Client: The target is RNase P component 4 from unclassified Candidatus Micrarchaeota, possibly a single domain of it: MGDLAKEIAMERIAILLDLCEQHKGNGELCKYYVGLVWKLVMRHKVKLPKKVKLRFCKHCKGYFVHGKNVRVRQNTNKKLMEYLCECGKTTYAKYGRHGDRKTCGMQHRHAVREDYYAKT

The starting nanobody, numbered sequentially, is: QVQLVESGGGLVQAGGSLRLSCAASGFNFRTALFAWYRQAPGKEREWVAAIYPGGGTTRYADSVKGRFTISRDNAKNTVYLQMNSLKPEDTAVYYCNVWFVDSNHELDDYWGQGTQVTVSA

Consultant: All structures and outcomes here come from computed predictions, not measurements.

Client: Which way does Leu33Asn/Ala50Pro/Gly56Phe shift affinity?

Consultant: Upward, as predicted. In CDR2, Pro50 and Phe56 pack against the target's Ile15 and His23, where Ala and Gly had no steady contact. In CDR1, Asn33 only grazes the target's Tyr32 and Leu36, which Leu packed against. The pose shifts, bringing binder Thr58 against the target's Asp18, Leu19 and Gln22. The added packing may explain the gain, though no edit can take sole credit. This becomes the baseline.

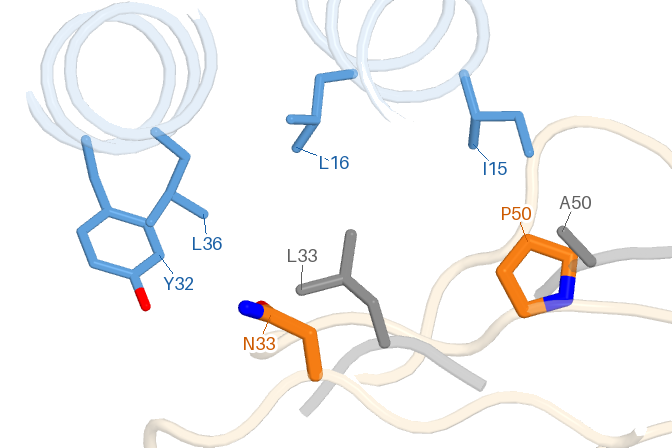
Leu33Asn/Ala50Pro near target Ile15, Tyr32 and Leu36, with old side chains gray, new ones orange and target residues blue. Each close-up shows one of several predicted models, with close polar atoms joined by dashes; a bond that most other predictions lack is treated as absent in the text.

Client: Does binding rise after Tyr52Trp/Trp99Leu/Asp109Tyr?

Consultant: No, predicted binding falls sharply, and no reliable pose emerges. In the baseline, Tyr52 covers the target's Ile15, Leu16 and Leu19. In CDR3, Trp99 packs against its Arg12, Leu16, Leu36 and Leu40, and Asp109 forms a salt bridge with that arginine. Resizing both aromatics while removing the charge probably disrupts too much.

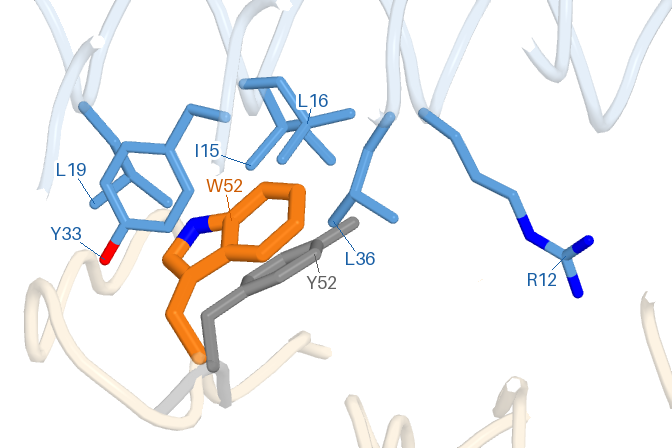
Tyr52Trp laid onto the baseline pose, near target Ile15, Leu16 and Leu19.

Client: Does Asn33Phe make it bind better?

Consultant: No, it is predicted to bind worse. Phe packs against the target's Leu36, which Asn only brushed, but the pose moves. Binder Tyr52 loses target Leu16, and binder Thr58 loses target Asp18 and Leu19. The ring seems to gain its contact at CDR2's expense.

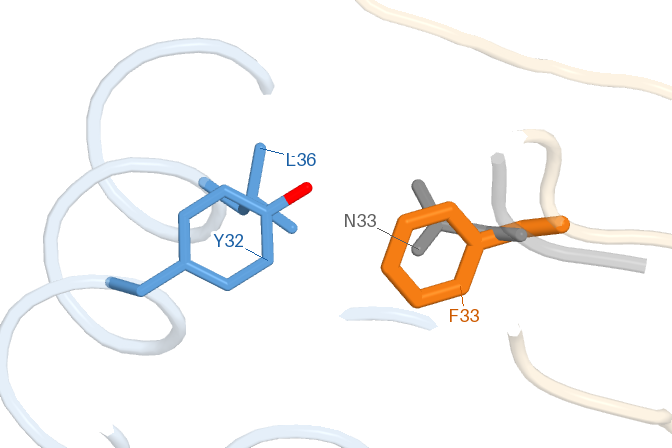
Asn33Phe beside target Tyr32 and Leu36.

Client: Where does Pro50Phe/Thr57Phe/Arg59Trp take affinity?

Consultant: Far downward in the prediction, with no dependable pose. These CDR2 edits replace Pro50 on the target's Ile15, Thr57 at the fringe of its Leu19 and Gln22, and Arg59, which pairs with its Asp18. Crowding and the lost salt bridge are both plausible causes.

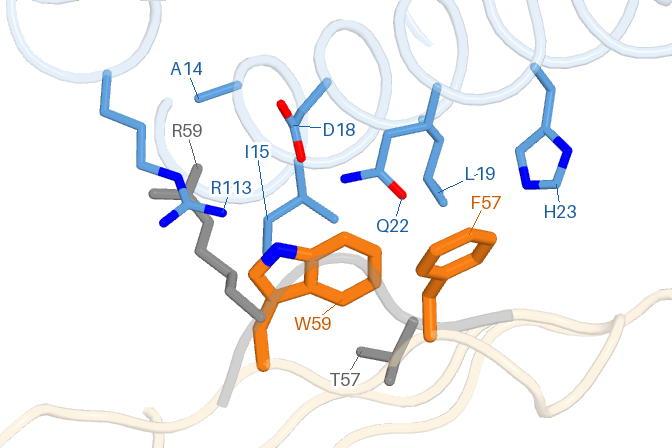
Thr57Phe/Arg59Trp near target Asp18, Leu19 and Gln22.

Client: Is binding stronger after Thr58Glu/Asp109Asn?

Consultant: No, it is predicted to be much weaker, and the pose is uncertain. Glu would put a negative charge where Thr meets the target's Asp18, while Asn removes the charge that pairs with its Arg12. Either could hurt.

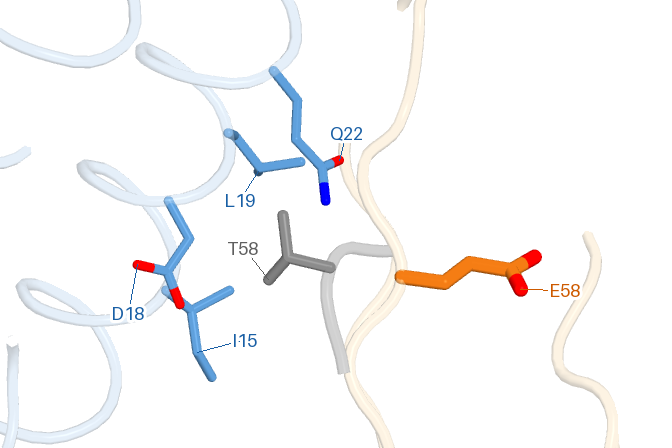
Thr58Glu laid onto the baseline pose, near target Asp18, Leu19 and Gln22.

Client: Does Asn33Phe/Thr57Arg help?

Consultant: No, predicted binding is far worse. Phe33 now lies against the target's Leu16 and Leu19, and Arg57 only skims its Gln22, much as Thr did. The pose shifts, and binder Tyr52 again loses target Leu16, while binder Thr58 loses target Leu19 and Gln22. The ring may be competing with CDR2 for the same leucines.

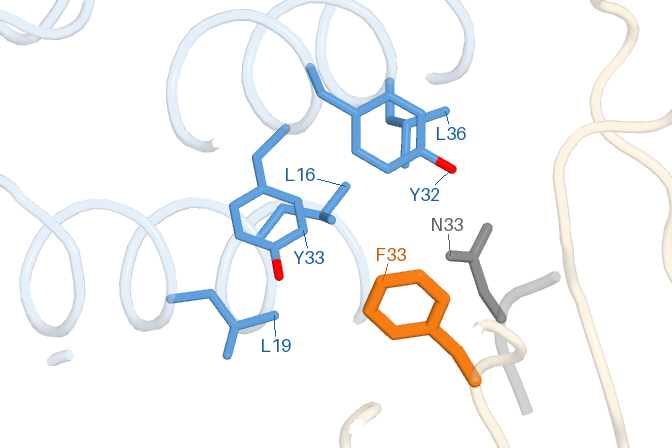
Asn33Phe among target Leu16, Leu19 and Leu36.

Client: Which direction does affinity move with Pro53Ile/Thr58Leu?

Consultant: Upward; it likely rises. In CDR2, Pro53 hardly reached the target's Tyr32, whereas Ile packs against it and makes a backbone hydrogen bond to target Tyr33. Leu58 keeps none of Thr's steady contacts, although binder Arg59 gains packing on target Ala14. The contacts point toward Ile53, but the edits aren't separated. Both enter the baseline.

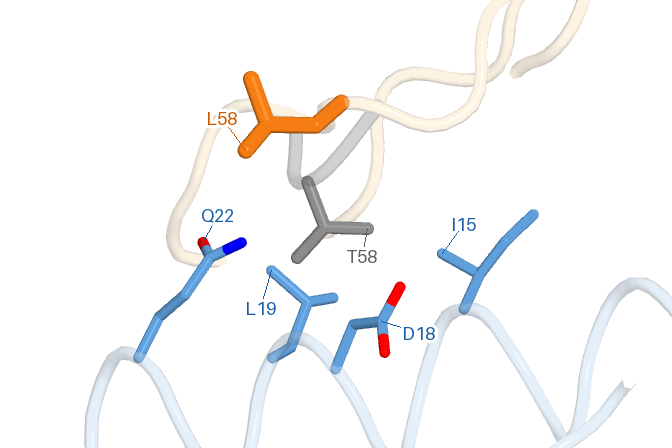
Thr58Leu near target Asp18, Leu19 and Gln22.

Client: Does binding rise after Leu58Val?

Consultant: Yes, it is predicted to rise. Val packs against the target's Ile15, Asp18 and Leu19, where Leu found no steady hold. Binder Phe56 also reaches target Leu29, though framework Tyr37 loses target Ile8. A short, branched side chain, shaped like the original Thr, seems to fit this helix surface better. Val58 joins the baseline.

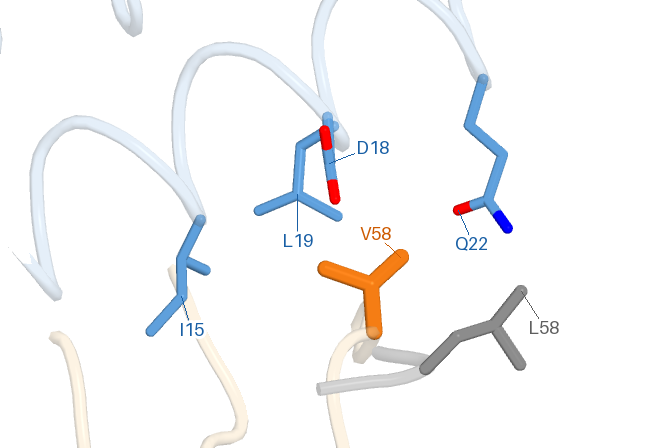
Leu58Val beside target Ile15, Asp18 and Leu19.

Client: Does Leu107Phe make it bind better?

Consultant: No, modelled binding is worse. Leu107, in CDR3, packs against the target's Lys39, Leu40 and Arg43, with a backbone hydrogen bond to that arginine. Phe keeps only the Leu40 and Arg43 packing, and binder His105 loses its backbone hydrogen bond to target Lys39. The ring may nudge the loop out of place.

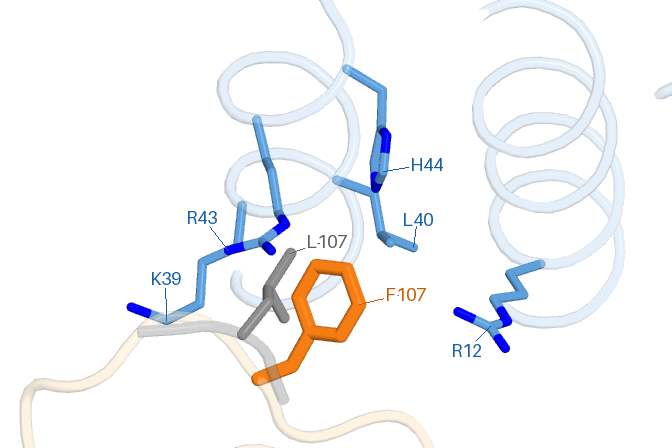
Leu107Phe near target Lys39, Leu40 and Arg43.

Client: Which way does Tyr52Phe/Leu107Tyr shift affinity?

Consultant: Steeply downward, by prediction, with no trustworthy pose. Position 52 loses its hydroxyl beside the target's Ile15, Leu16 and Leu19, and position 107 again takes a ring. The Leu107Phe result casts suspicion on that ring.

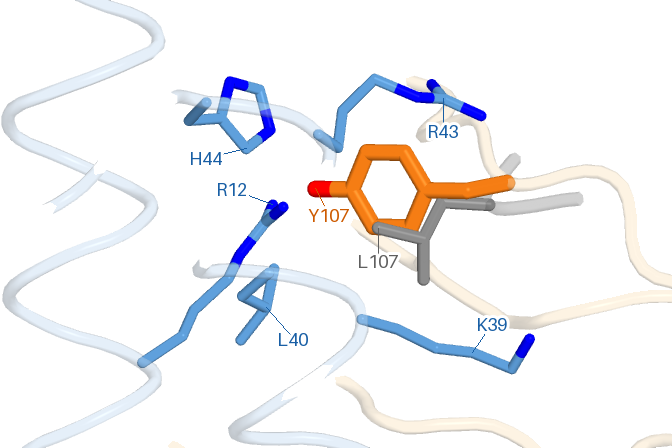
Leu107Tyr laid onto the baseline pose, near target Lys39, Leu40 and Arg43.

Client: Is binding stronger after Pro50Met/Leu107Tyr?

Consultant: No, it is expected to fall sharply, again without a settled pose. Long, flexible Met replaces compact Pro against the target's Ile15. Tyr107 is common to this variant and the previous one, but Met50 may also contribute.

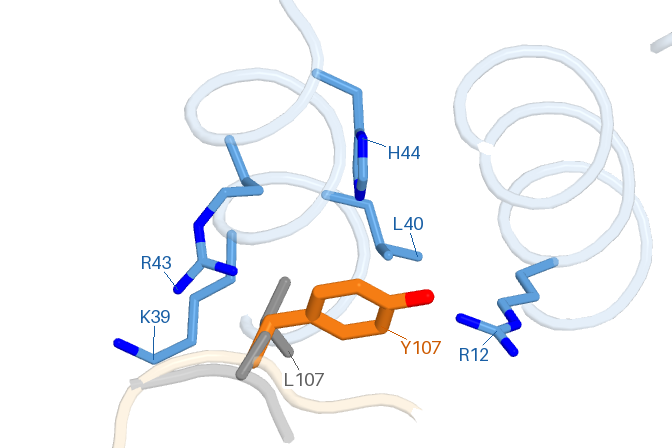
Leu107Tyr laid onto the baseline pose, beside target Leu40 and Arg43.

Client: Does Phe56Tyr/Leu107Ile/Asp109Phe help?

Consultant: No, predicted binding is much worse, and the binder can't be placed reliably. The edits add a hydroxyl by the target's His23 and Leu29, move a branch point by its Leu40, and remove the salt bridge to its Arg12. Their effects can't be untangled.

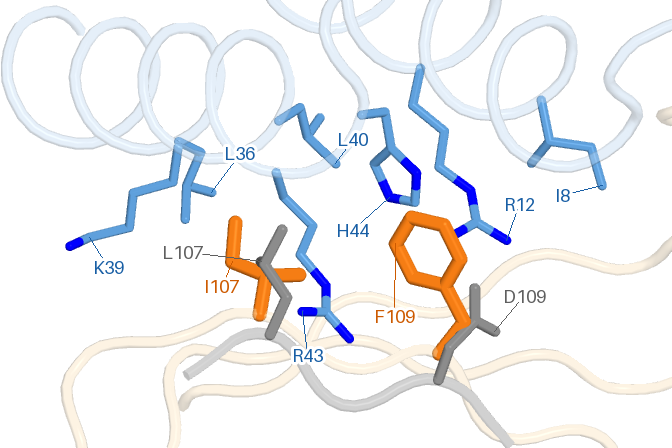
Leu107Ile/Asp109Phe near target Arg12, Leu40 and Arg43.

Client: Where does Asn97Gly/Leu107Ile take affinity?

Consultant: Far downward in the prediction, with no convincing pose. Gly removes the CDR3 side chain that hydrogen-bonds to the target's Arg12 and may loosen the loop. Ile, branching nearer the backbone, may not reproduce Leu's fit against target Lys39, Leu40 and Arg43.

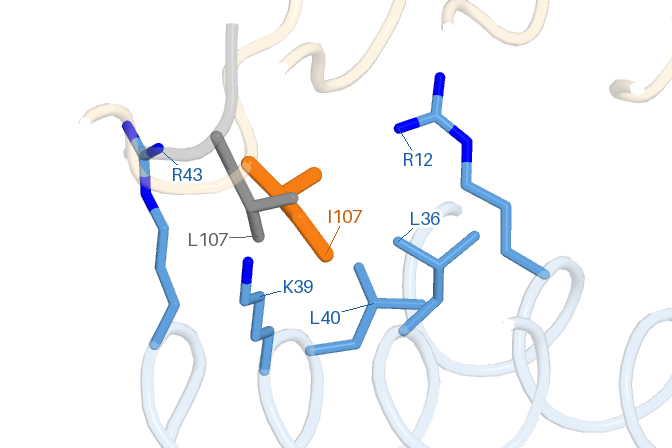
Leu107Ile near target Lys39, Leu40 and Arg43.

Client: Does binding rise after Asn33Gly/Arg59Leu?

Consultant: No, it is predicted to drop heavily, leaving the pose unresolved. Asn33 only grazes the target's Leu36. Arg59, however, packs against target Ala14, Ile15 and Asp18, pairs with that aspartate's charge, and hydrogen-bonds to the backbone of target Tyr116. Leu can make neither polar bond, so it is the likelier cause, though Gly33 isn't cleared.

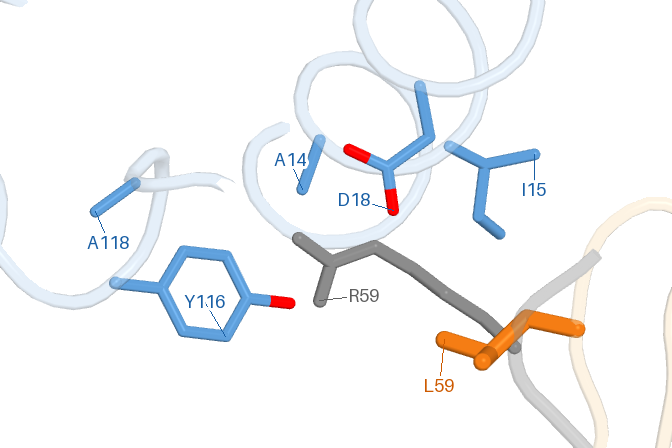
Arg59Leu laid onto the baseline pose, near target Ala14, Asp18 and Tyr116.

Client: Does Trp99Met make it bind better?

Consultant: No, it is predicted to bind worse. Met keeps the target's Arg12 and Leu40 but loses its Leu16 and Leu36. Binder Asn33 gains a hydrogen bond to target Tyr32, while binder Tyr37 loses one to target Glu11. A slim chain apparently can't cover the patch that Trp's broad ring spans.

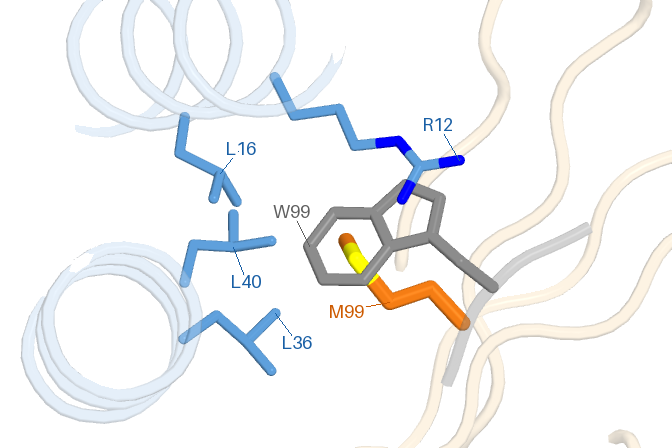
Trp99Met among target Arg12, Leu16, Leu36 and Leu40.

Client: Which way does Tyr52Phe alone shift affinity?

Consultant: Neither way; predicted affinity is about the same. Phe keeps the target's Ile15, Leu16 and Leu19 and adds its Arg12, while binder Trp99 loses target Leu16. The hydroxyl seems dispensable, which points to Tyr107 as the problem in Tyr52Phe/Leu107Tyr. The baseline keeps Tyr52.

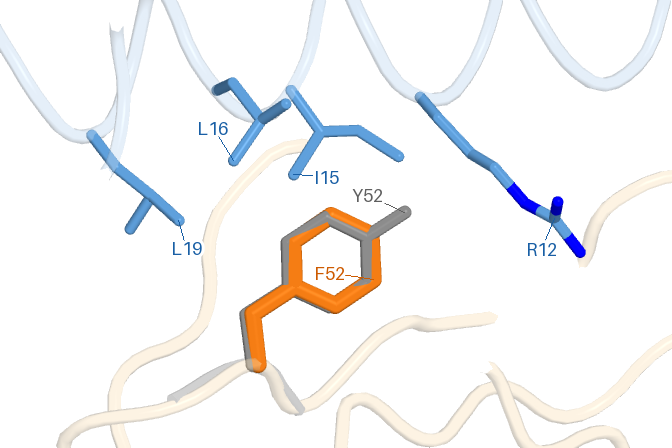
Tyr52Phe beside target Arg12, Ile15, Leu16 and Leu19.

Client: Which design is best overall?

Consultant: The one carrying Leu33Asn/Ala50Pro/Pro53Ile/Gly56Phe/Thr58Val. It is predicted to bind far better than the start, with moderate confidence in its interface.

Its sequence is: QVQLVESGGGLVQAGGSLRLSCAASGFNFRTANFAWYRQAPGKEREWVAPIYIGGFTVRYADSVKGRFTISRDNAKNTVYLQMNSLKPEDTAVYYCNVWFVDSNHELDDYWGQGTQVTVSA

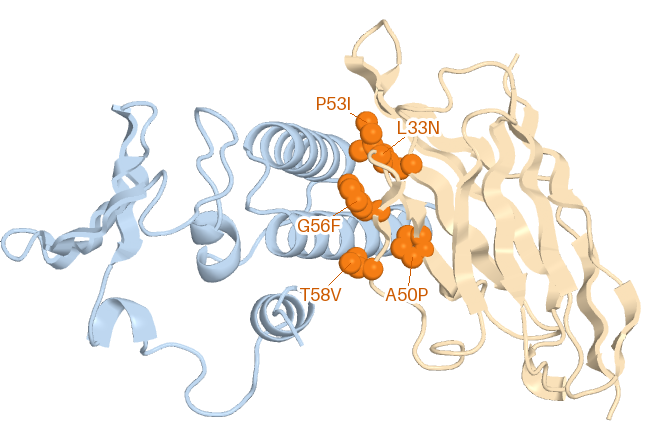
The final complex, with the target pale blue, the binder pale orange and the changed side chains as orange spheres.

Client: What does this target want from a binder?

Consultant: The predictions favor close hydrophobic packing on its helices. Binder Pro50, Val58 and Tyr or Phe at 52 cover the patch around target Ile15 and Leu19. Binder Ile53 and Phe56 extend the contact to target Tyr32, Tyr33, His23 and Leu29, although neither is tested alone. CDR3 does best with broad Trp99 across target Leu16, Leu36 and Leu40, and with Leu107 against target Lys39 and Arg43.

They also favor keeping the polar partners: binder Arg59 for target Asp18, and binder Asn97 and Asp109 for target Arg12. Every variant replacing one fares far worse, though always alongside other edits. On the binder, they argue against Phe at 33, rings at 107, a slimmer side chain at 99, and the longer Leu in place of Val at 58.